# Nanobody variants against prefoldin subunit beta

The target is prefoldin subunit beta from Euryarchaeota.

Target sequence: MSGQIPPQLQNQIMQLQQLQAQLQALQGQKIQLESMLRENEDALEELNKAKDDEIVYKSVGEILVKSTKDDAIKELVDKKETMNIRKQTLDRQEERLQKRLTQLQEQIQGILGGLGANQGEA

Starting nanobody, numbered sequentially rather than by an antibody scheme: QLQLVESGGGLVQAGGSLRLSCTASGSYVLAGWFRQGPGKEREFVAYIGASGGLTYYADSVKGRFTISRDNAKNTLYLQMNSLKSEDTAVYYCAAIYERGSSLYAVWGKGTRVTVSS

A model of the two together, with the target as the first chain:
């Protein structure tokens, strides 16, 4: 038989949907960050092949700014470290969201189980 | 209101497989399967969200049962593998659907699964 569900269950289902959306957004940020890390690594590989006195250019907006091999490597290494720290932060946030999602799923299962038991009583 | 029709129940040997289907007359937010074995209360088996990516299973069926859905057909599936005699039950489809600003629950009539030793 159909019936309106309790307000507590409605709120929990809405929270479940919100948590799933937050987790998906965070996973998208991780994919973007991993792409940036790959680009950084590729650039470092090419710079390490360059001659020590080679002039390089870096993109600042729509402008190319003259730089040196050593300065470019230092900048890329610093950015790589910053991106790795950010990745660790995103990993911790993802773990917290997953735990909260699992807890909410267990609460919803408990309420649904109670509804199922009442339907099954003769 | 939303209606649910189960199918796919039957007799199967232990260790075998069976797939249950549940066709919905419309959209839902969350849907799943419950079962009631002989002399037991109805218990939760699995549920799945509307997008199909949000699944949750009872410990007793994890690794053996898979819930899925076909959004084009508004059909929910329960693939049951490595069946045991304790899986013998009437399996009920259930859904949570939206009407206006409120959520409602609906149940199917159930489909019988018998697992023989």
């Amino acid at each position: 038989m159909s019936g309106q569900i309790p307000p507590q269950l409605q709120n929990q289902i809405m929270q479940l949907q919100q948590l799933q959306a937050q987790l998906q957004a965070l996973q998208g940020q991780k994919i973007q960050l991993e792409s940036m890390l790959r680009e950084n690594e590729d650039a470092l590989e090419e710079l390490n092949k360059a001659k020590d006195d080679e002039i390089v250019y870096k993109s600042v907006g729509e402008i190319l700014v003259k730089s040196t091999k050593d300065d470019a490597i230092k900048e890329l290494v610093d950015k790589k470290e910053t991106m790795n720290i950010r990745k660790q932060t995103l990993d911790r946030q993802e773990e917290r969201l997953q735990k909260r999602l699992t807890q909410l799923q267990e609460q919803i299962q408990g309420i649904l189980g109670g509804l199922g038991a009442n339907q099954g009583e003769a | 209101q939303l209606q649910l029709v189960e199918s796919g129940g039957g007799l199967v040997q232990a260790g075998g497989s069976l797939r249950l289907s549940c066709t919905a007359s419309g959209s839902y937010v969350l849907a799943g399967w419950f079962r009631q074995g002989p002399g037991k209360e109805r218990e939760f088996v699995a549920y799945i969200g509307a997008s199909g990516g949000l699944t949750y299973y009872a410990d007793s069926v994890k690794g053996r049962f898979t819930i899925s859905r076909d959004n084009a057909k508004n059909t929910l599936y329960l693939q049951m593998n490595s069946l045991k005699s304790e899986d013998t039950a009437v399996y009920y489809c259930a859904a949570i659907y939206e009407r206006g600003s409120s959520l409602y629950a609906v149940w199917g009539k159930g489909t019988r699964v018998t697992v023989s030793s």

All structures and binding outcomes here come from computation, not measurement.

1. How does a binder with leucine in place of Gly49 stack up against the starting design? The glycine has no steady target contact. Prediction: ahead of it. Leucine lies against the target's Leu16, Gln17 and Gln20, probably filling space beside this helix that glycine leaves empty. This candidate becomes the working design.

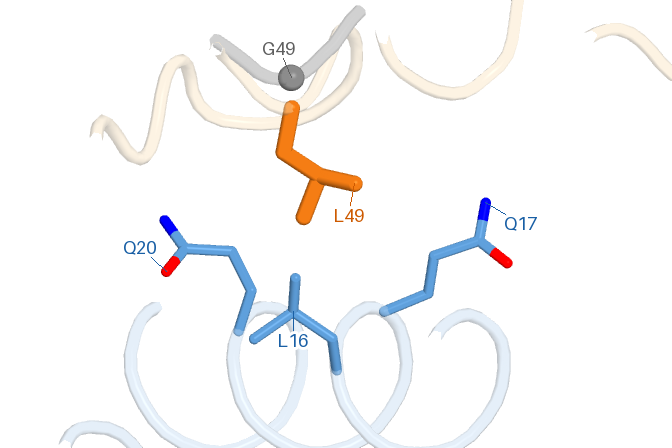
Leucine (orange) in place of Gly49 (gray), with target Leu16, Gln17 and Gln20 (blue). These views use one predicted model apiece and draw its polar contacts as dashes; a bond that most other predictions lack is treated as absent in the text.

2. Does the binder hold more tightly or more loosely with asparagine in place of Val29, glutamine in place of Gly52 and tyrosine in place of Leu103? On the target, the valine meets Gln17, the glycine grazes Gln20 and Gln24, and the leucine contacts Ile5, Gln10 and Ile13. Prediction: neither, so the working design stays. Glutamine and tyrosine add contacts, but binder positions 29 and 49 lose some, so the effects may cancel.

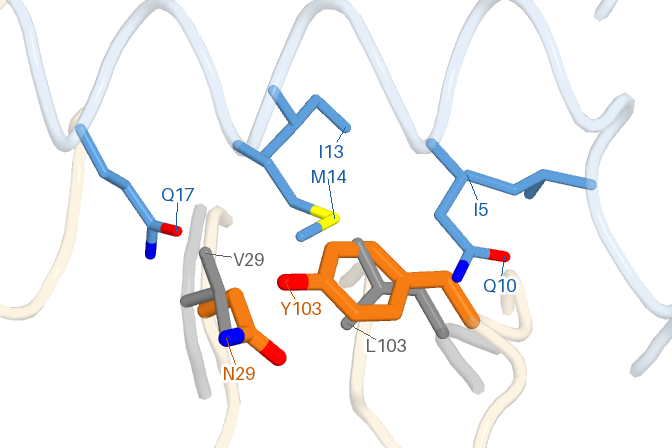
Tyrosine in place of Leu103 and asparagine in place of Val29, with target Ile5, Gln10, Ile13, Met14 and Gln17.

3. Is the binder better, worse or equivalent with phenylalanine in place of both Tyr56 and Ser101, and alanine in place of Ser102? Tyr56 meets target Gln105, Glu106 and Gln109, Ser101 skims target Gln10, and Ser102 hydrogen-bonds to target Gln4. Prediction: equivalent, and not kept. Phe56 retains the ring's contacts, suggesting that the hydroxyl matters little, while alanine still touches Gln4 without the hydrogen bond.

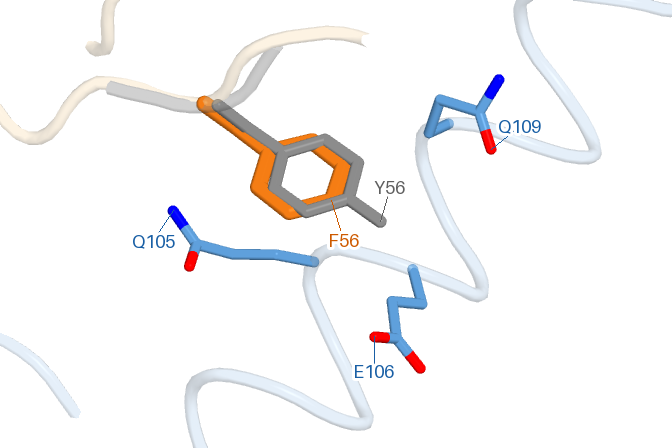
Phenylalanine in place of Tyr56, with target Gln105, Glu106 and Gln109.

4. Should threonine in place of Ser51 go into affinity maturation? The serine only brushes target Gln20. Prediction: optional, as binding seems unaffected. Threonine's backbone hydrogen-bonds to Gln20, and two more hydrogen bonds appear elsewhere, without evident benefit. Serine stays.

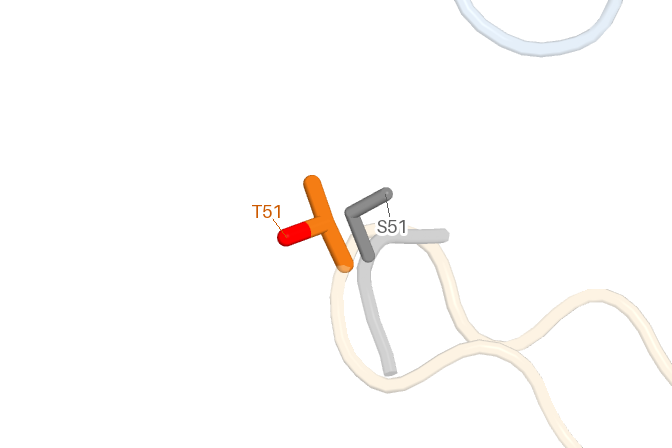
Threonine in place of Ser51, with no target residue near enough to draw.

5. Would a candidate with lysine in place of Val29 bind worse than the working design? The valine rests against target Gln17. Prediction: no, about the same. Lysine finds no steady partner, suggesting that valine's contact contributes little. The change is not kept.

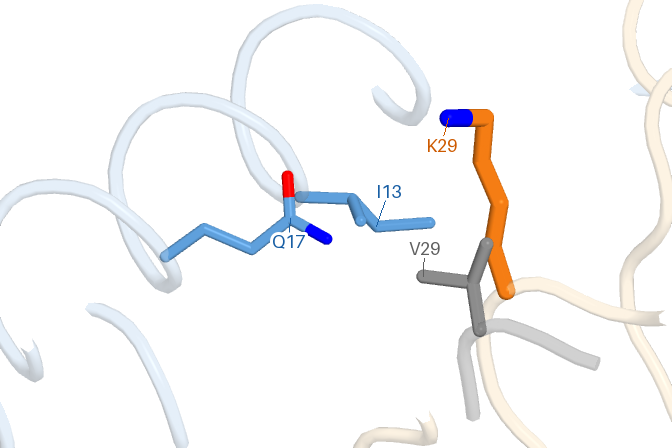
Lysine in place of Val29, with target Ile13 and Gln17.

6. Should valine in place of Leu49 be avoided? The leucine spans target Leu16, Gln17 and Gln20. Prediction: yes, binding drops. Valine scarcely reaches those residues, and the binder's Leu103 loses contact with target Ile13. Valine is also hydrophobic but is one carbon shorter, so reach probably matters here. Leucine stays.

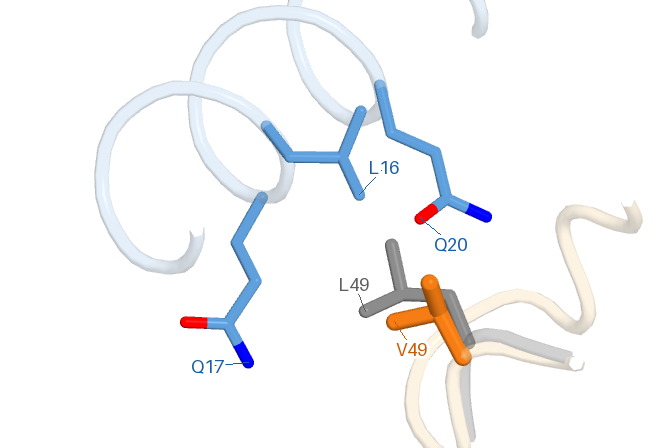
Valine in place of Leu49, with target Leu16, Gln17 and Gln20.

7. How does glutamine in place of Thr55 compare with the working design? The threonine's backbone hydrogen-bonds to target Gln105. Prediction: roughly level. Glutamine makes the same bond, which presumably depends little on the side chain. Threonine stays.

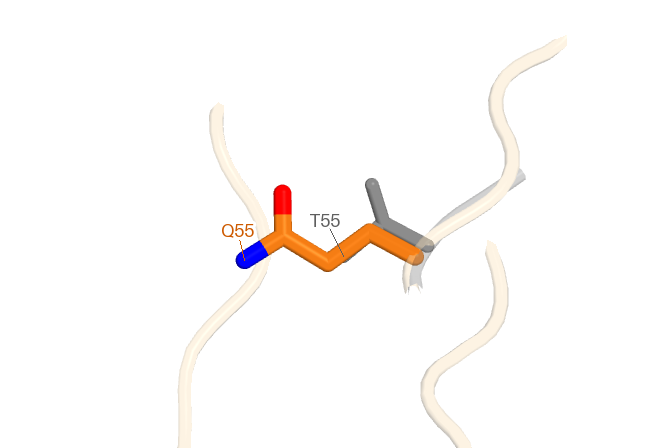
Glutamine in place of Thr55, with no target residue near enough to draw.

8. Does arginine in place of Tyr104 tighten or loosen binding? The tyrosine lies along target Gly3 and Gln4. Prediction: neither; it binds about as well. Arginine touches only Gly3, and the binder's Ser102 also lets go of Gln4, so those Gln4 contacts appear dispensable. Tyrosine stays.

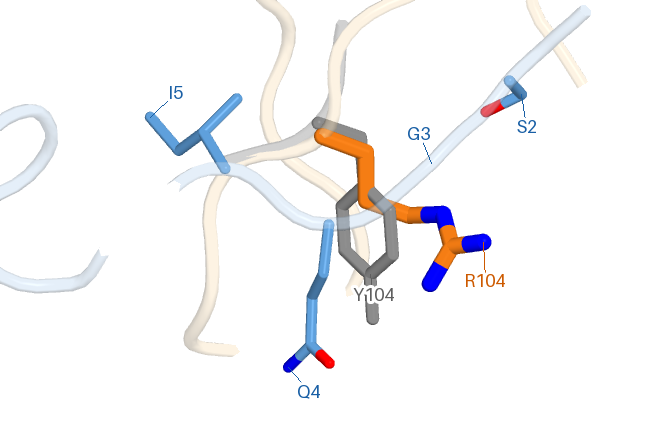
Arginine in place of Tyr104, with target Ser2, Gly3, Gln4 and Ile5.

9. Does valine in place of Tyr47 make a better, worse or equivalent binder? The tyrosine sits against target Leu16, Ile108 and Leu112. Prediction: a worse binder. Valine makes no steady contact, and the binder's Thr55 loses its bond to target Gln105. The large ring probably covers a hydrophobic patch across two helices that valine cannot reach. Tyrosine stays.

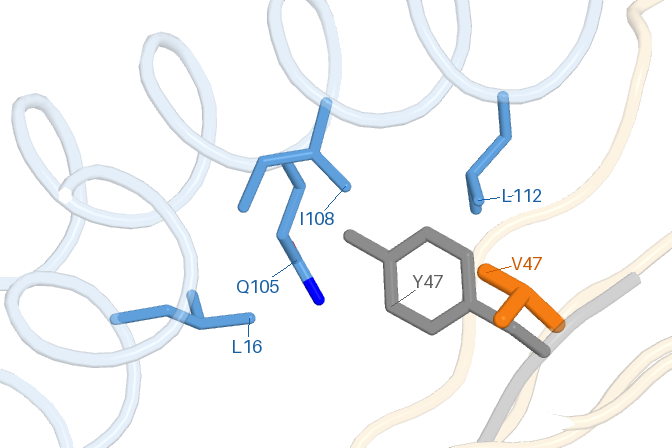
Valine in place of Tyr47, with target Leu16, Gln105, Ile108 and Leu112.

10. Does glutamine in place of Gly52, on its own, belong in affinity maturation? The glycine lightly touches target Gln20 and Gln24. Prediction: optional, as binding seems unchanged. Glutamine contacts target Gln17 and Gln20 and hydrogen-bonds to the backbone of Gln17, but contacts lost by the binder's Phe34, Leu49 and Leu103 may offset this. Glycine stays.

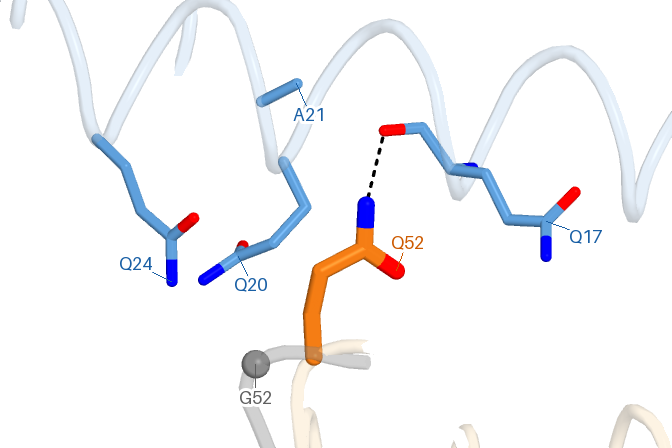
Glutamine in place of Gly52, with target Gln17, Gln20, Ala21 and Gln24.

11. Would binding be worse with proline in place of Val29, methionine in place of Leu49 and aspartate in place of Ser101? On the target, the valine meets Gln17, the leucine covers Leu16, Gln17 and Gln20, and the serine grazes Gln10. Prediction: yes, worse than the working design, which stays. Methionine misses Gln20, and proline and aspartate make only glancing contact. A poorer fit at position 49 is plausible, but no single change can be blamed.

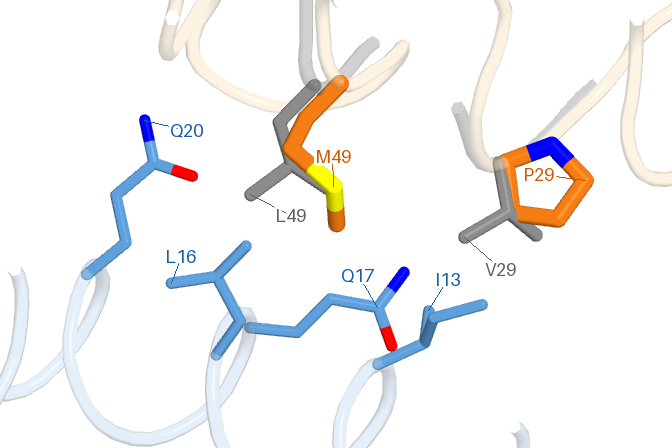
Methionine in place of Leu49 and proline in place of Val29, with target Ile13, Leu16, Gln17 and Gln20.

12. Should methionine in place of Leu103 be avoided? The leucine contacts target Ile5, Gln10 and Ile13, and its backbone hydrogen-bonds to the first two. Prediction: no, it boosts binding. Methionine has the same partners, so the contacts do not explain the gain, though its flexible, unbranched chain may settle more comfortably among them. This becomes the working design.

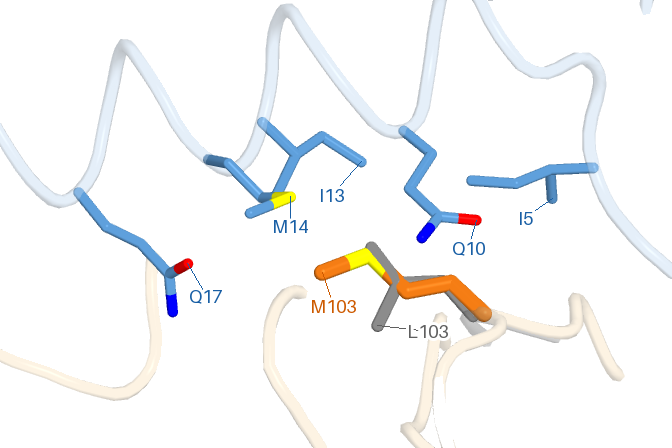
Methionine in place of Leu103, with target Ile5, Gln10, Ile13, Met14 and Gln17.

13. How does a candidate with lysine in place of Ser51, phenylalanine in place of Tyr97 and methionine in place of Ala105 stack up? On the target, the serine brushes Gln17 and Gln20, the tyrosine grazes Ser2, and the alanine bonds backbone to backbone with Gly3. Prediction: ahead of the working design, so all three changes carry forward. Lysine hardly meets the target, phenylalanine has no steady contact, and methionine keeps the backbone bond. The binder's Trp107 gains contact with target Gly116, but the cause of the improvement is unclear.

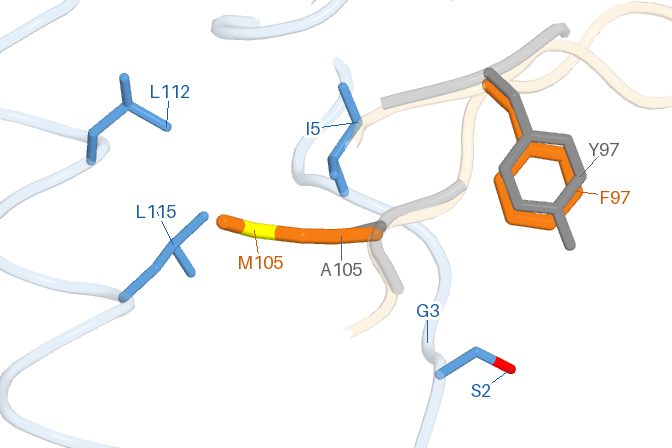
Methionine in place of Ala105 and phenylalanine in place of Tyr97, with target Ser2, Gly3, Ile5, Leu112 and Leu115.

14. Is binding tighter or looser with serine back in place of Lys51? The lysine just skims target Gln20. Prediction: neither. Serine only brushes target Gln17 and Gln20. The preceding gain therefore probably comes from the binder's Phe97, Met105 or both. The working design keeps lysine.

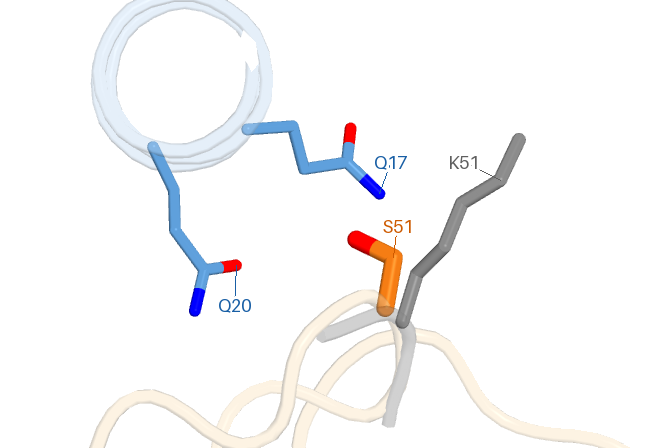
Serine in place of Lys51, with target Gln17 and Gln20.

15. Is threonine in place of Val106 better, worse or equivalent? The valine touches target Ser2. Prediction: equivalent. Threonine, similar in shape but polar, loses that contact, which seems to count for little. Valine stays.

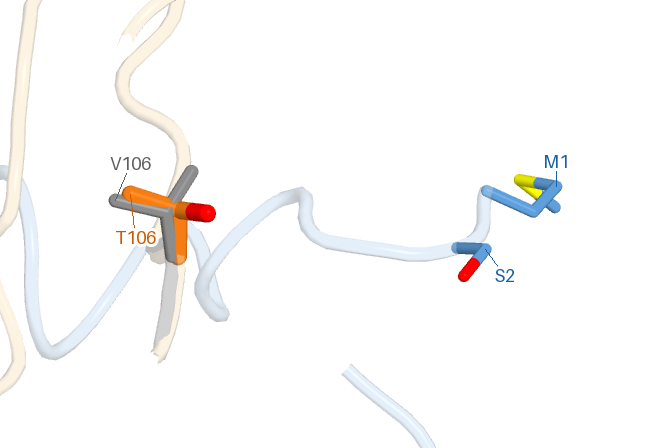
Threonine in place of Val106, with target Met1 and Ser2.

16. Should arginine in place of Gly52 go into affinity maturation? In the working design, the glycine's backbone now hydrogen-bonds to target Gln20. Prediction: optional, as binding seems unaffected. Arginine keeps that bond, lies along target Gln20, Ala21 and Gln24, and hydrogen-bonds to Gln24. Ordering and dehydrating a long polar side chain may cost as much as those contacts return. Glycine stays.

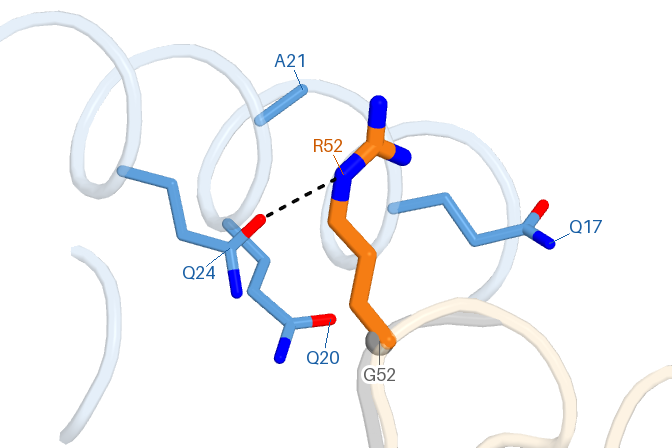
Arginine in place of Gly52, with target Gln17, Gln20, Ala21 and Gln24.

17. Would a candidate with asparagine in place of Met105 bind worse? The methionine shares a backbone hydrogen bond with target Gly3. Prediction: yes, worse than the working design. Asparagine keeps the bond and touches target Ile5, but the binder's Glu41 and Arg42 lose their hold on target Ala117, and Arg42 also leaves target Gln119. A polar amide may suit the nearby target leucines poorly. Methionine stays.

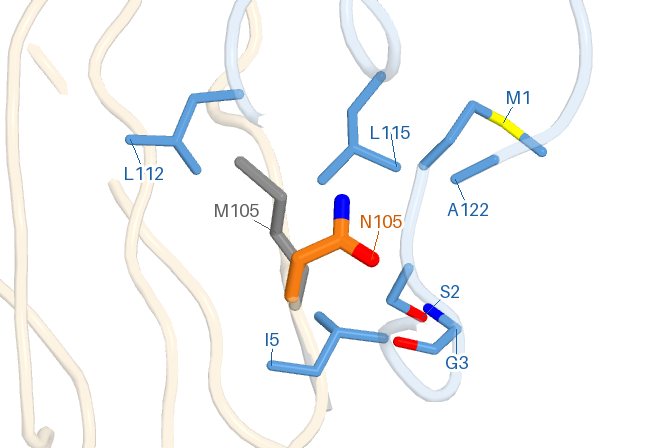
Asparagine in place of Met105, with target residues including Gly3, Ile5, Leu112 and Leu115.

The best design overall is candidate 13, which differs from the start by Leu49, Lys51, Phe97, Met103 and Met105. It is predicted to bind far better than the starting nanobody, with moderate confidence in the modelled interface.

Final sequence: QLQLVESGGGLVQAGGSLRLSCTASGSYVLAGWFRQGPGKEREFVAYILAKGGLTYYADSVKGRFTISRDNAKNTLYLQMNSLKSEDTAVYYCAAIFERGSSMYMVWGKGTRVTVSS

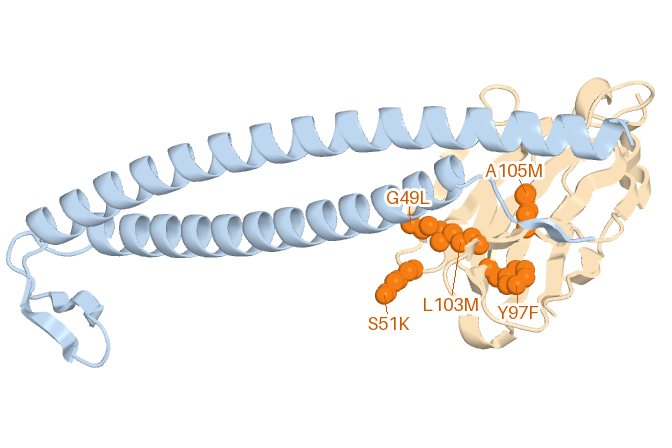
The final complex, with the target pale blue, the binder pale orange and side chains that differ from the start as orange spheres.

The predictions favor hydrophobic side chains long enough to reach this target's helices. At binder position 47, that means a large ring such as tyrosine over target Leu16, Ile108 and Leu112. At binder position 49 it means leucine, against target Leu16 and Gln17. The binder's Phe34, Phe44, Leu54, Tyr56 and Trp107 extend this surface, although no candidate tests them individually.

Along the target's N-terminal segment, binder positions 103 and 105 make backbone hydrogen bonds to target Ile5 and Gly3. The predictions favor methionine at both, over leucine at 103 and over asparagine at 105. Phe97 is worth keeping with Met105, since their contributions are not separated.

Binder positions 29, 51, 52, 55, 104 and 106 tolerate the single changes tried, and extra hydrogen bonds around target Gln20 and Gln24 bring no predicted gain. The predictions argue against short side chains at binder positions 47 and 49, asparagine at 105, and the combination of Pro29, Met49 and Asp101.